The target is the metallopeptidase domain-containing protein from Candidatus Bathyarchaeota archaeon, and the binder is a minibinder of 63 residues. Every pose and every verdict on this page is computed, resting on a model's own judgement of the interface; nothing here has been measured.

Target sequence: MKEIDIVECRRIFRKVKHTVKRIAGIERPSLTLAIQKLPPHIEAYHPVGTHYVVINRDLLSRIFSMTDSRETIESYLFPLLLHEYLHSFGFDENYTYHLTIEICSRVFGEDSLATHIAKYGVSSVIGRVESEENGRRSSVEVIGDLDLDNQSYIA

Starting design: MRRRFARGTLEELRRRLPRPFRRAERLRRAGRSPEEIREAFERLAGPDVTHDEYAVFMAWLMQ

Computed backbone of the complex, before any changes:
Amino acid sequence: MKEIDIVECRRIFRKVKHTVKRIAGIERPSLTLAIQKLPPHIEAYHPVGTHYVVINRDLLSRIFSMTDSRETIESYLFPLLLHEYLHSFGFDENYTYHLTIEICSRVFGEDSLATHIAKYGVSSVIGRVESEENGRRSSVEVIGDLDLDNQSYIA
Amino acid sequence: MRRRFARGTLEELRRRLPRPFRRAERLRRAGRSPEEIREAFERLAGPDVTHDEYAVFMAWLMQ
Repeated sequence: MKEIDIVECRRIFRKVKHTVKRIAGIERPSLTLAIQKLPPHIEAYHPVGTHYVVINRDLLSRIFSMTDSRETIESYLFPLLLHEYLHSFGFDENYTYHLTIEICSRVFGEDSLATHIAKYGVSSVIGRVESEENGRRSSVEVIGDLDLDNQSYIA
Repeated sequence: MRRRFARGTLEELRRRLPRPFRRAERLRRAGRSPEEIREAFERLAGPDVTHDEYAVFMAWLMQ
């Protein structure tokens, strides 16, 4: 069983931030990743007014268990993280959707896996993630730049 | 349009998912843990909660 590679998640999120700064001229460098068990239909989210982008734990586990390819992992995660990062600027769902596709198209190509996922969601490629209850967990894992974010627990 | 910068509001959440949200509000007033409140909301809302609505709910819960 392959564990979630926190370092790789962090690297991809930094690439998202850098890309948005380069293409759109905006940034929120203090945003931090968190991992949480979520309903199966919620892949990730950004709680408005906070500094978190939260990723579905079962989805991450599946992605890292399915492939060792860093390019493939990046293709799954980049559009997902980009979508939520764009929401952190206050953009609504329609604007975020189209801008995510545009950026992925510029970075990876119009026909790339990342751009496909931006259009149709990660579940279009790997199916809906189902989780089995292993017991209740009250903790959330926070992943971030240690120099910027040593963050507290999220519910 | 100006609305392209908005994600939704607590008022919209209350209107669309009144029972799940009111239950969450009651549990918070009763001092229940954020995890208990989140689980109760998720159970009542089920698959009907949208991505935007979940983000609004969690922002409220984390206040």

The starting design meets the target with an N-terminal loop and its last two helices. In the loop, the binder's Phe5 packs against the target's Phe91, Ala6 pairs backbone to backbone with Gly90, and Arg7 rests on His87. The target's His83, Glu84 and His87 belong to the HExxH motif typical of zinc metallopeptidases. From the binder's third helix, Glu35 packs on Ser138, Glu42 on Pro39, and Arg38 hydrogen-bonds to the backbone of Lys37 and Ala155. Just before the fourth helix, the backbone of Val49 hydrogen-bonds to His41. The fourth helix supplies much of the rest: His51 hydrogen-bonds to Glu84 and to the backbone of Ala44, Tyr54 covers Leu38, Pro39, Ile42 and Tyr45, Ala59 lies on Pro47 and Val48, and Met62 reaches Pro47, Thr50, Tyr52 and Ile154. One awkward spot is Asp52, whose negative charge sits close to that of the target's Glu93.

The first variant carries Arg2Gly, in the N-terminal loop, and is predicted to be neutral. Arg2 has no lasting contact with the target, and Gly2 only grazes Asp92. Removing a long, charged side chain probably costs little where it was not engaged. The starting design remains the incumbent.

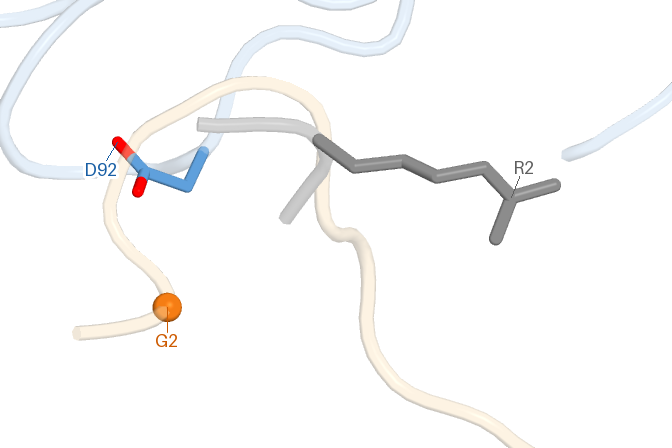
Arg2Gly near the target's Asp92, with the old side chain in gray, the new one in orange and the target in blue. Dashes in these pictures mark polar contacts in a single prediction; the discussion ignores those that don't recur across predictions.

The next variant pairs Ala6Met in the loop with Asp52Glu on the fourth helix. Together they are predicted to leave binding about unchanged, so neither is kept. The backbone pairing between residue 6 and Gly90 disappears, and Glu52 makes no steady contact where Asp52 sat near Glu93. Since Glu keeps the negative charge, the swap does not change the chemistry much. The two effects cannot be separated here.

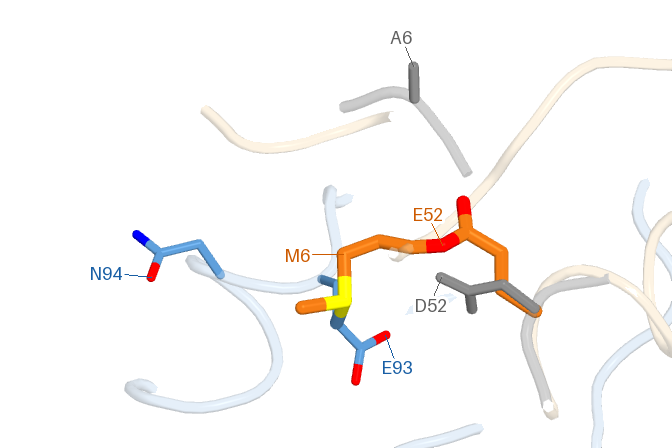
Ala6Met and Asp52Glu, shown with the target's Glu93 and Asn94.

Phe5Met, again in the loop, is predicted to strengthen binding, a plain gain that makes this variant the incumbent. The contacts do not explain it: Phe5 packs on Phe91, whereas Met5 holds on to nothing steadily, and Met62 also loses its packing on Thr50 at the far end of the interface.

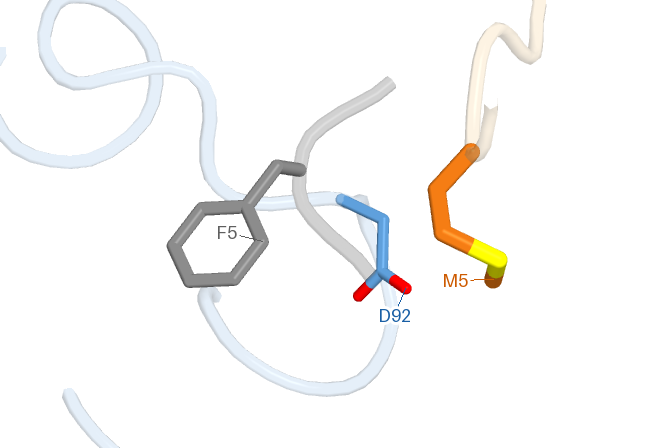
Phe5Met, shown with the target's Asp92.

At the same position, Met5Lys is predicted to be neutral, and Met5 stays. Lys5 makes only a passing contact with Gly90, although Met62 regains its packing on Thr50. A nonpolar side chain and a positively charged one fare alike, perhaps because neither is firmly held at this spot.

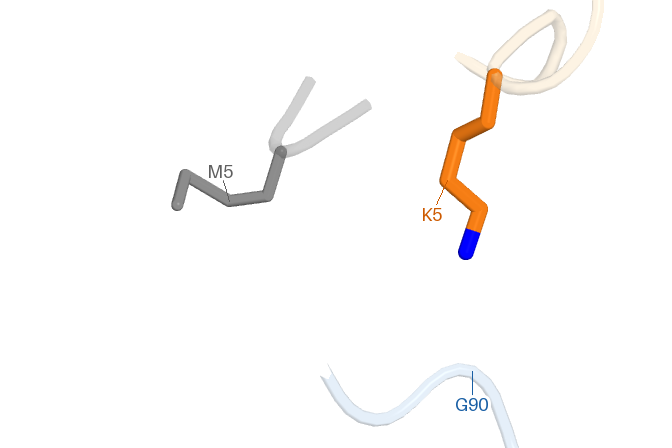
Met5Lys beside the target's Gly90.

His51Phe, on the fourth helix, is predicted to be strongly deleterious and is dropped. In the incumbent, His51 hydrogen-bonds to Glu84 and to the backbone of Ala44 while packing on Tyr45. With Phe51 the model no longer settles on a trustworthy placement, so there are no new contacts to read. A likely reason is that Phe, though aromatic, has no polar side-chain atoms with which to replace those hydrogen bonds.

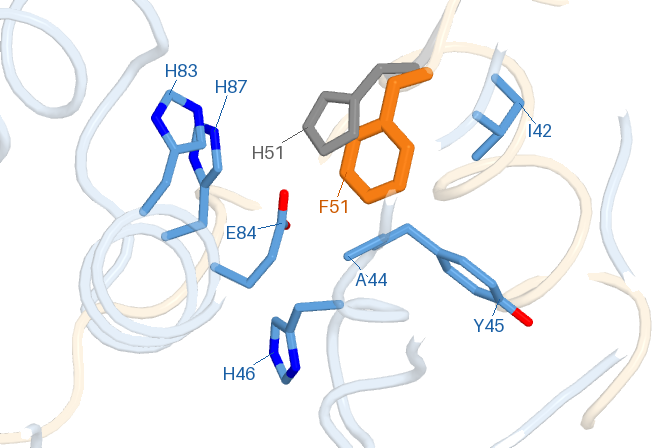
His51Phe among target residues that include Ala44, Tyr45, Glu84 and His87.

Val49Asp, in the loop leading into that helix, brings a large predicted loss, and the incumbent stands. Val49 hydrogen-bonds to the target's His41 through its backbone, which Asp also has, so the missing side chain alone does not account for the bond's disappearance. The model gives no reliable pose for Asp49. Exchanging a nonpolar side chain for a negative charge may be what this spot tolerates poorly.

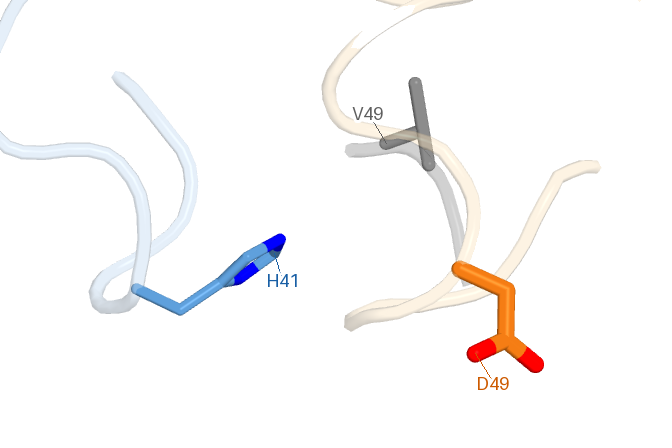
Val49Asp, shown with the target's His41.

Arg38Ala, on the third helix, is predicted to weaken binding, so Arg38 is retained. Its side chain packs on Gln36 and hydrogen-bonds to the backbone of Lys37. Ala38 is too short and nonpolar to do the same, which probably contributes to the loss, though the variant's own pose is too uncertain to inspect.

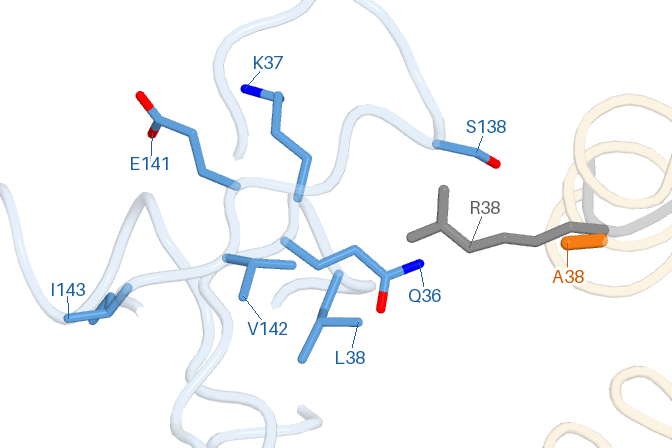
Arg38Ala, shown with target residues that include Gln36, Lys37 and Ser138.

Met62Gln, near the end of the fourth helix, is also predicted to bind more weakly and is not carried forward. Met62 packs on the target's Pro47; Gln62 has only light contact with Tyr45, Pro47 and Thr50. The polar end of Gln is probably a poorer match than Met for the nonpolar surface of Pro47.

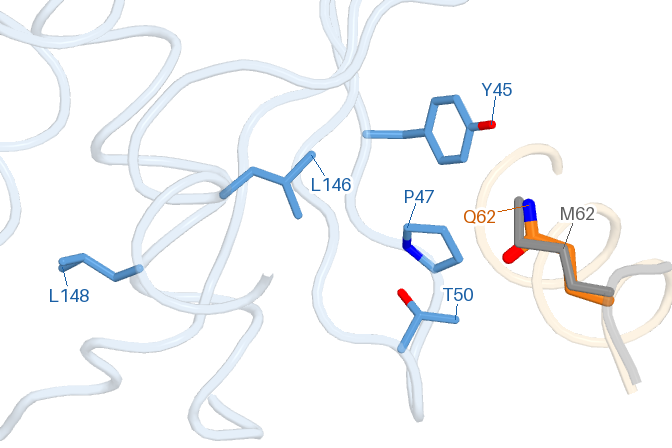
Met62Gln, shown with target residues that include Tyr45, Pro47 and Thr50.

Arg38Phe returns to the third helix and is predicted to be neutral, leaving Arg38 in place. The binder takes up a different pose, in which Phe38 packs on Asn94, Tyr95 and His98 instead of meeting Gln36 and Lys37. The large aromatic side chain seems to find a new surface to cover, which could offset the contacts given up. This says little about how Phe would do in the original pose.

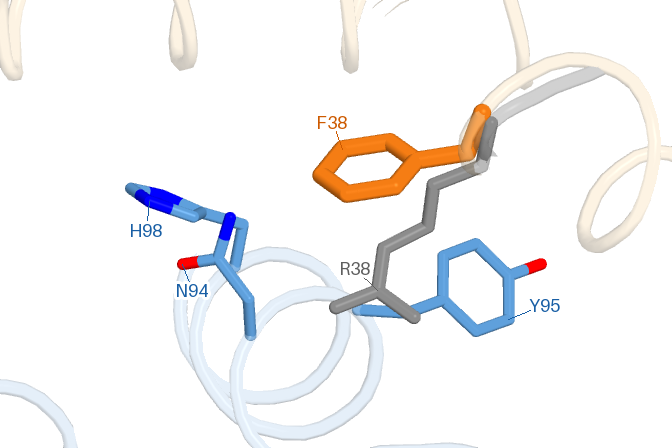
Arg38Phe, shown with the target's Asn94, Tyr95 and His98.

Tyr54His, in the middle of the fourth helix, is predicted to weaken binding severely, and the incumbent keeps its Tyr. Tyr54 packs on Leu38, Pro39, Ile42 and Tyr45, a largely nonpolar patch of the target. His is smaller and more polar, so it probably covers that patch less well. No dependable pose emerges for the variant.

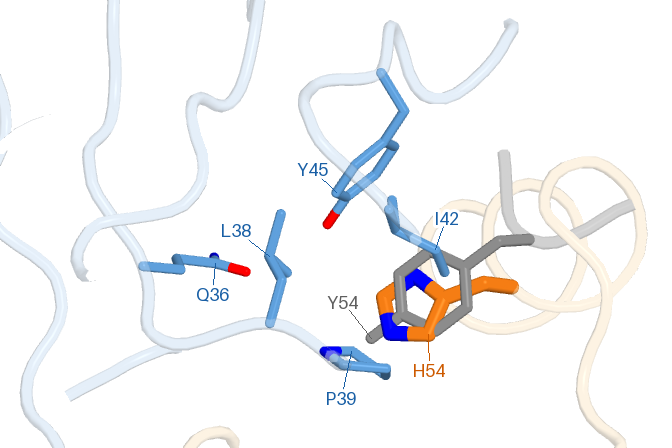
Tyr54His, shown with target residues that include Leu38, Pro39, Ile42 and Tyr45.

Ala59Gly, one turn further along the same helix, is predicted to bind far more tightly and becomes the new incumbent, with Met5 still in place. Ala59 packs on Pro47 and Val48, while Gly59 touches them and Thr50 only lightly. Nearby, Ala55 gives up its packing on Tyr45 but gains a backbone-to-backbone hydrogen bond with Val48, and Met62 packs on Thr50. The smaller residue may give the helix room to settle into this arrangement.

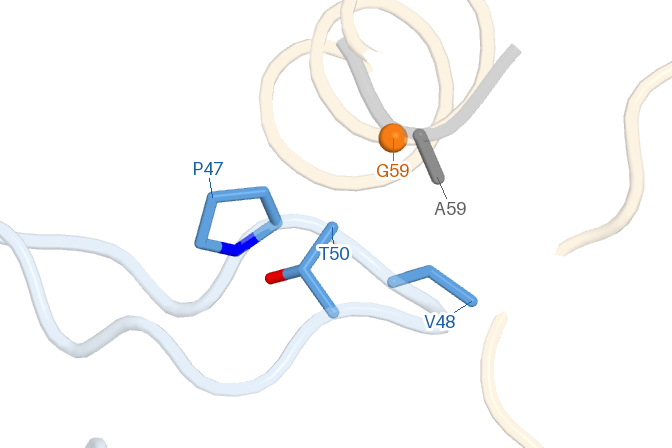
Ala59Gly, shown with the target's Pro47, Val48 and Thr50.

Arg2Gly is tried again on this new background and is once more predicted to be neutral, so Arg2 remains. Neither residue has a steady contact with the target. Met62 picks up packing on Tyr153 and Ile154, but that brings no clear predicted benefit.

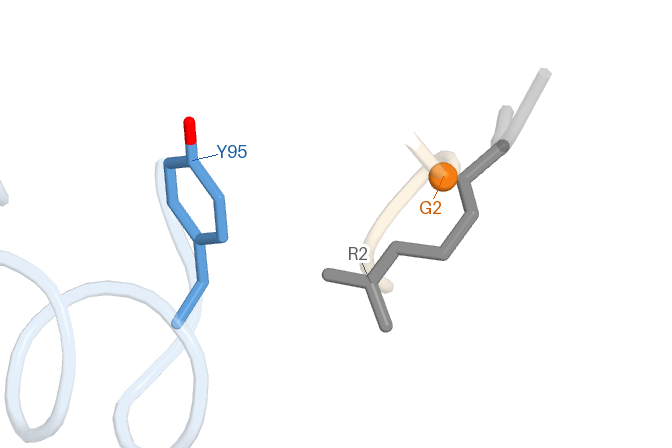
Arg2Gly on the newer background, shown with the target's Tyr95.

Gly59Ile puts a bulky side chain at the position just changed, and the predicted loss is large; Gly59 stays. The incumbent's Gly59 sits lightly against Pro47, Val48 and Thr50. Ile is much larger than either Gly or Ala, and there is probably no space for it here. The model offers no firm placement to check this against.

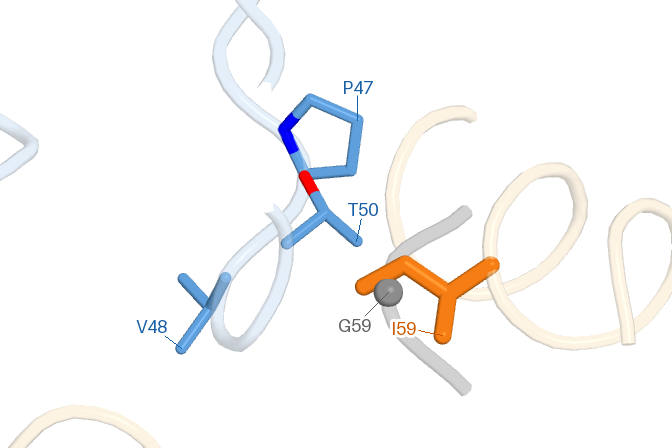
Gly59Ile, shown with the target's Pro47, Val48 and Thr50.

Glu35Ile, on the third helix, is predicted to be deleterious, to a plain degree, and is set aside. Glu35 hydrogen-bonds to the target's Ser138 and packs on it. Ile35 packs on Asp149 instead. Being nonpolar, Ile cannot restore the hydrogen bond, and a charged Asp is probably a poor partner for it.

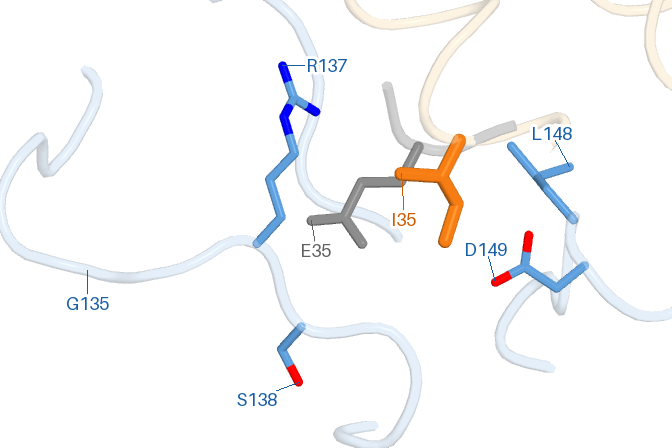
Glu35Ile, shown with target residues that include Arg137, Ser138 and Asp149.

Arg4Thr, in the N-terminal loop, is predicted to make no real difference, and Arg4 is kept. Arg4 has no steady contact in the incumbent, and the shorter Thr4 only skims Phe91, Asp92 and Tyr95. Arg7 loses its packing on Val48. These small shifts give no clear reason to prefer either residue.

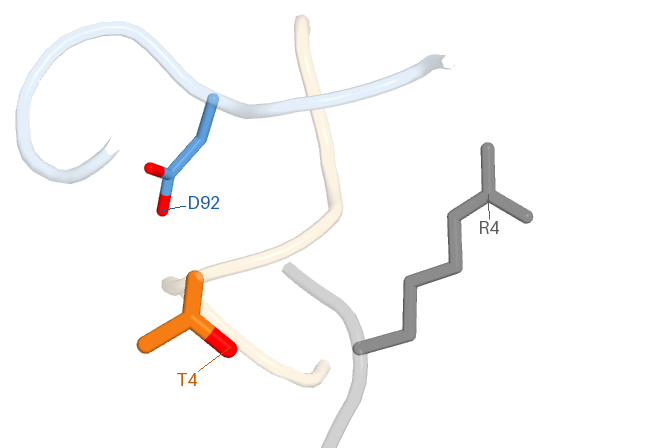
Arg4Thr, shown with the target's Asp92.

Met5Phe and Arg38Lys are made together, and the pair is predicted to be beneficial, a plain gain that makes this variant the incumbent. Phe5 packs on Gly90 and Phe91, where Met5 had packed on Asp92. Lys38 keeps the hydrogen bond to the backbone of Lys37 but gives up Arg38's packing on Gln36 and its hydrogen bond to the backbone of Arg137. Lys retains the positive charge and much of the reach of Arg, which may be enough here. No variant isolates either replacement, so the gain belongs to the pair.

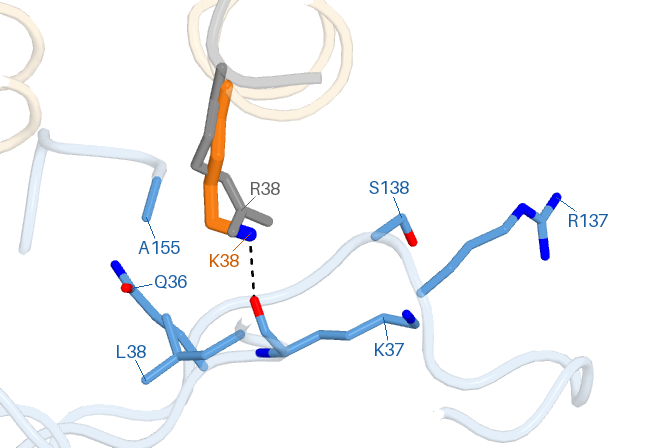
Met5Phe with Arg38Lys, focused on residue 38 and target residues that include Gln36, Lys37 and Arg137.

This variant is the overall best, predicted to bind far more tightly than the starting design. With Phe5 restored, it differs from the start only by Ala59Gly and Arg38Lys.

Final design: MRRRFARGTLEELRRRLPRPFRRAERLRRAGRSPEEIKEAFERLAGPDVTHDEYAVFMGWLMQ

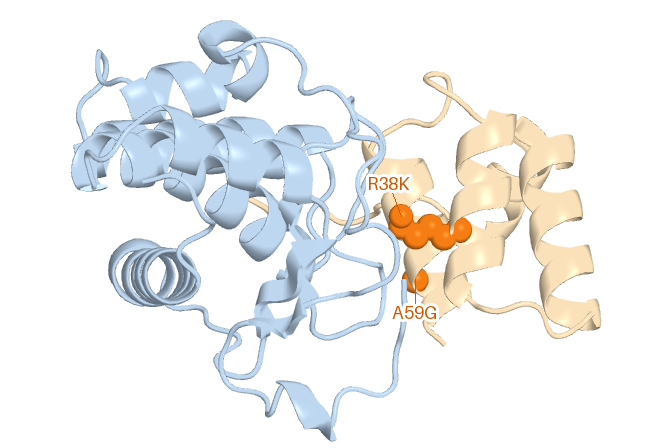
The whole final complex, with the target in pale blue, the binder in pale orange and the changed side chains as orange spheres.

For this target, the predictions favor a fourth helix that combines polar and nonpolar contacts. Position 51 wants a side chain that can hydrogen-bond to Glu84 and the Ala44 backbone, as His does and Phe cannot. Position 54 favors Tyr over the nonpolar patch around Leu38, Pro39, Ile42 and Tyr45, and His is a poor substitute. Position 59 should be very small: Gly is preferred to Ala, and Ile is to be avoided. Position 62 favors nonpolar Met over Gln beside Pro47. Just ahead of the helix, position 49 favors Val and does not accept Asp.

On the third helix, position 35 favors Glu, which can hydrogen-bond to Ser138, over Ile. Position 38 favors a long side chain that reaches the Lys37 backbone; Ala is too small, Phe is tolerated only in a different pose, and Lys is promising but tested only alongside Met5Phe. The N-terminal loop is more forgiving. Positions 2 and 4 show no clear preference, and position 5 accepts Phe, Met or Lys without a settled ranking. The effects of changing positions 6 and 52 remain unseparated.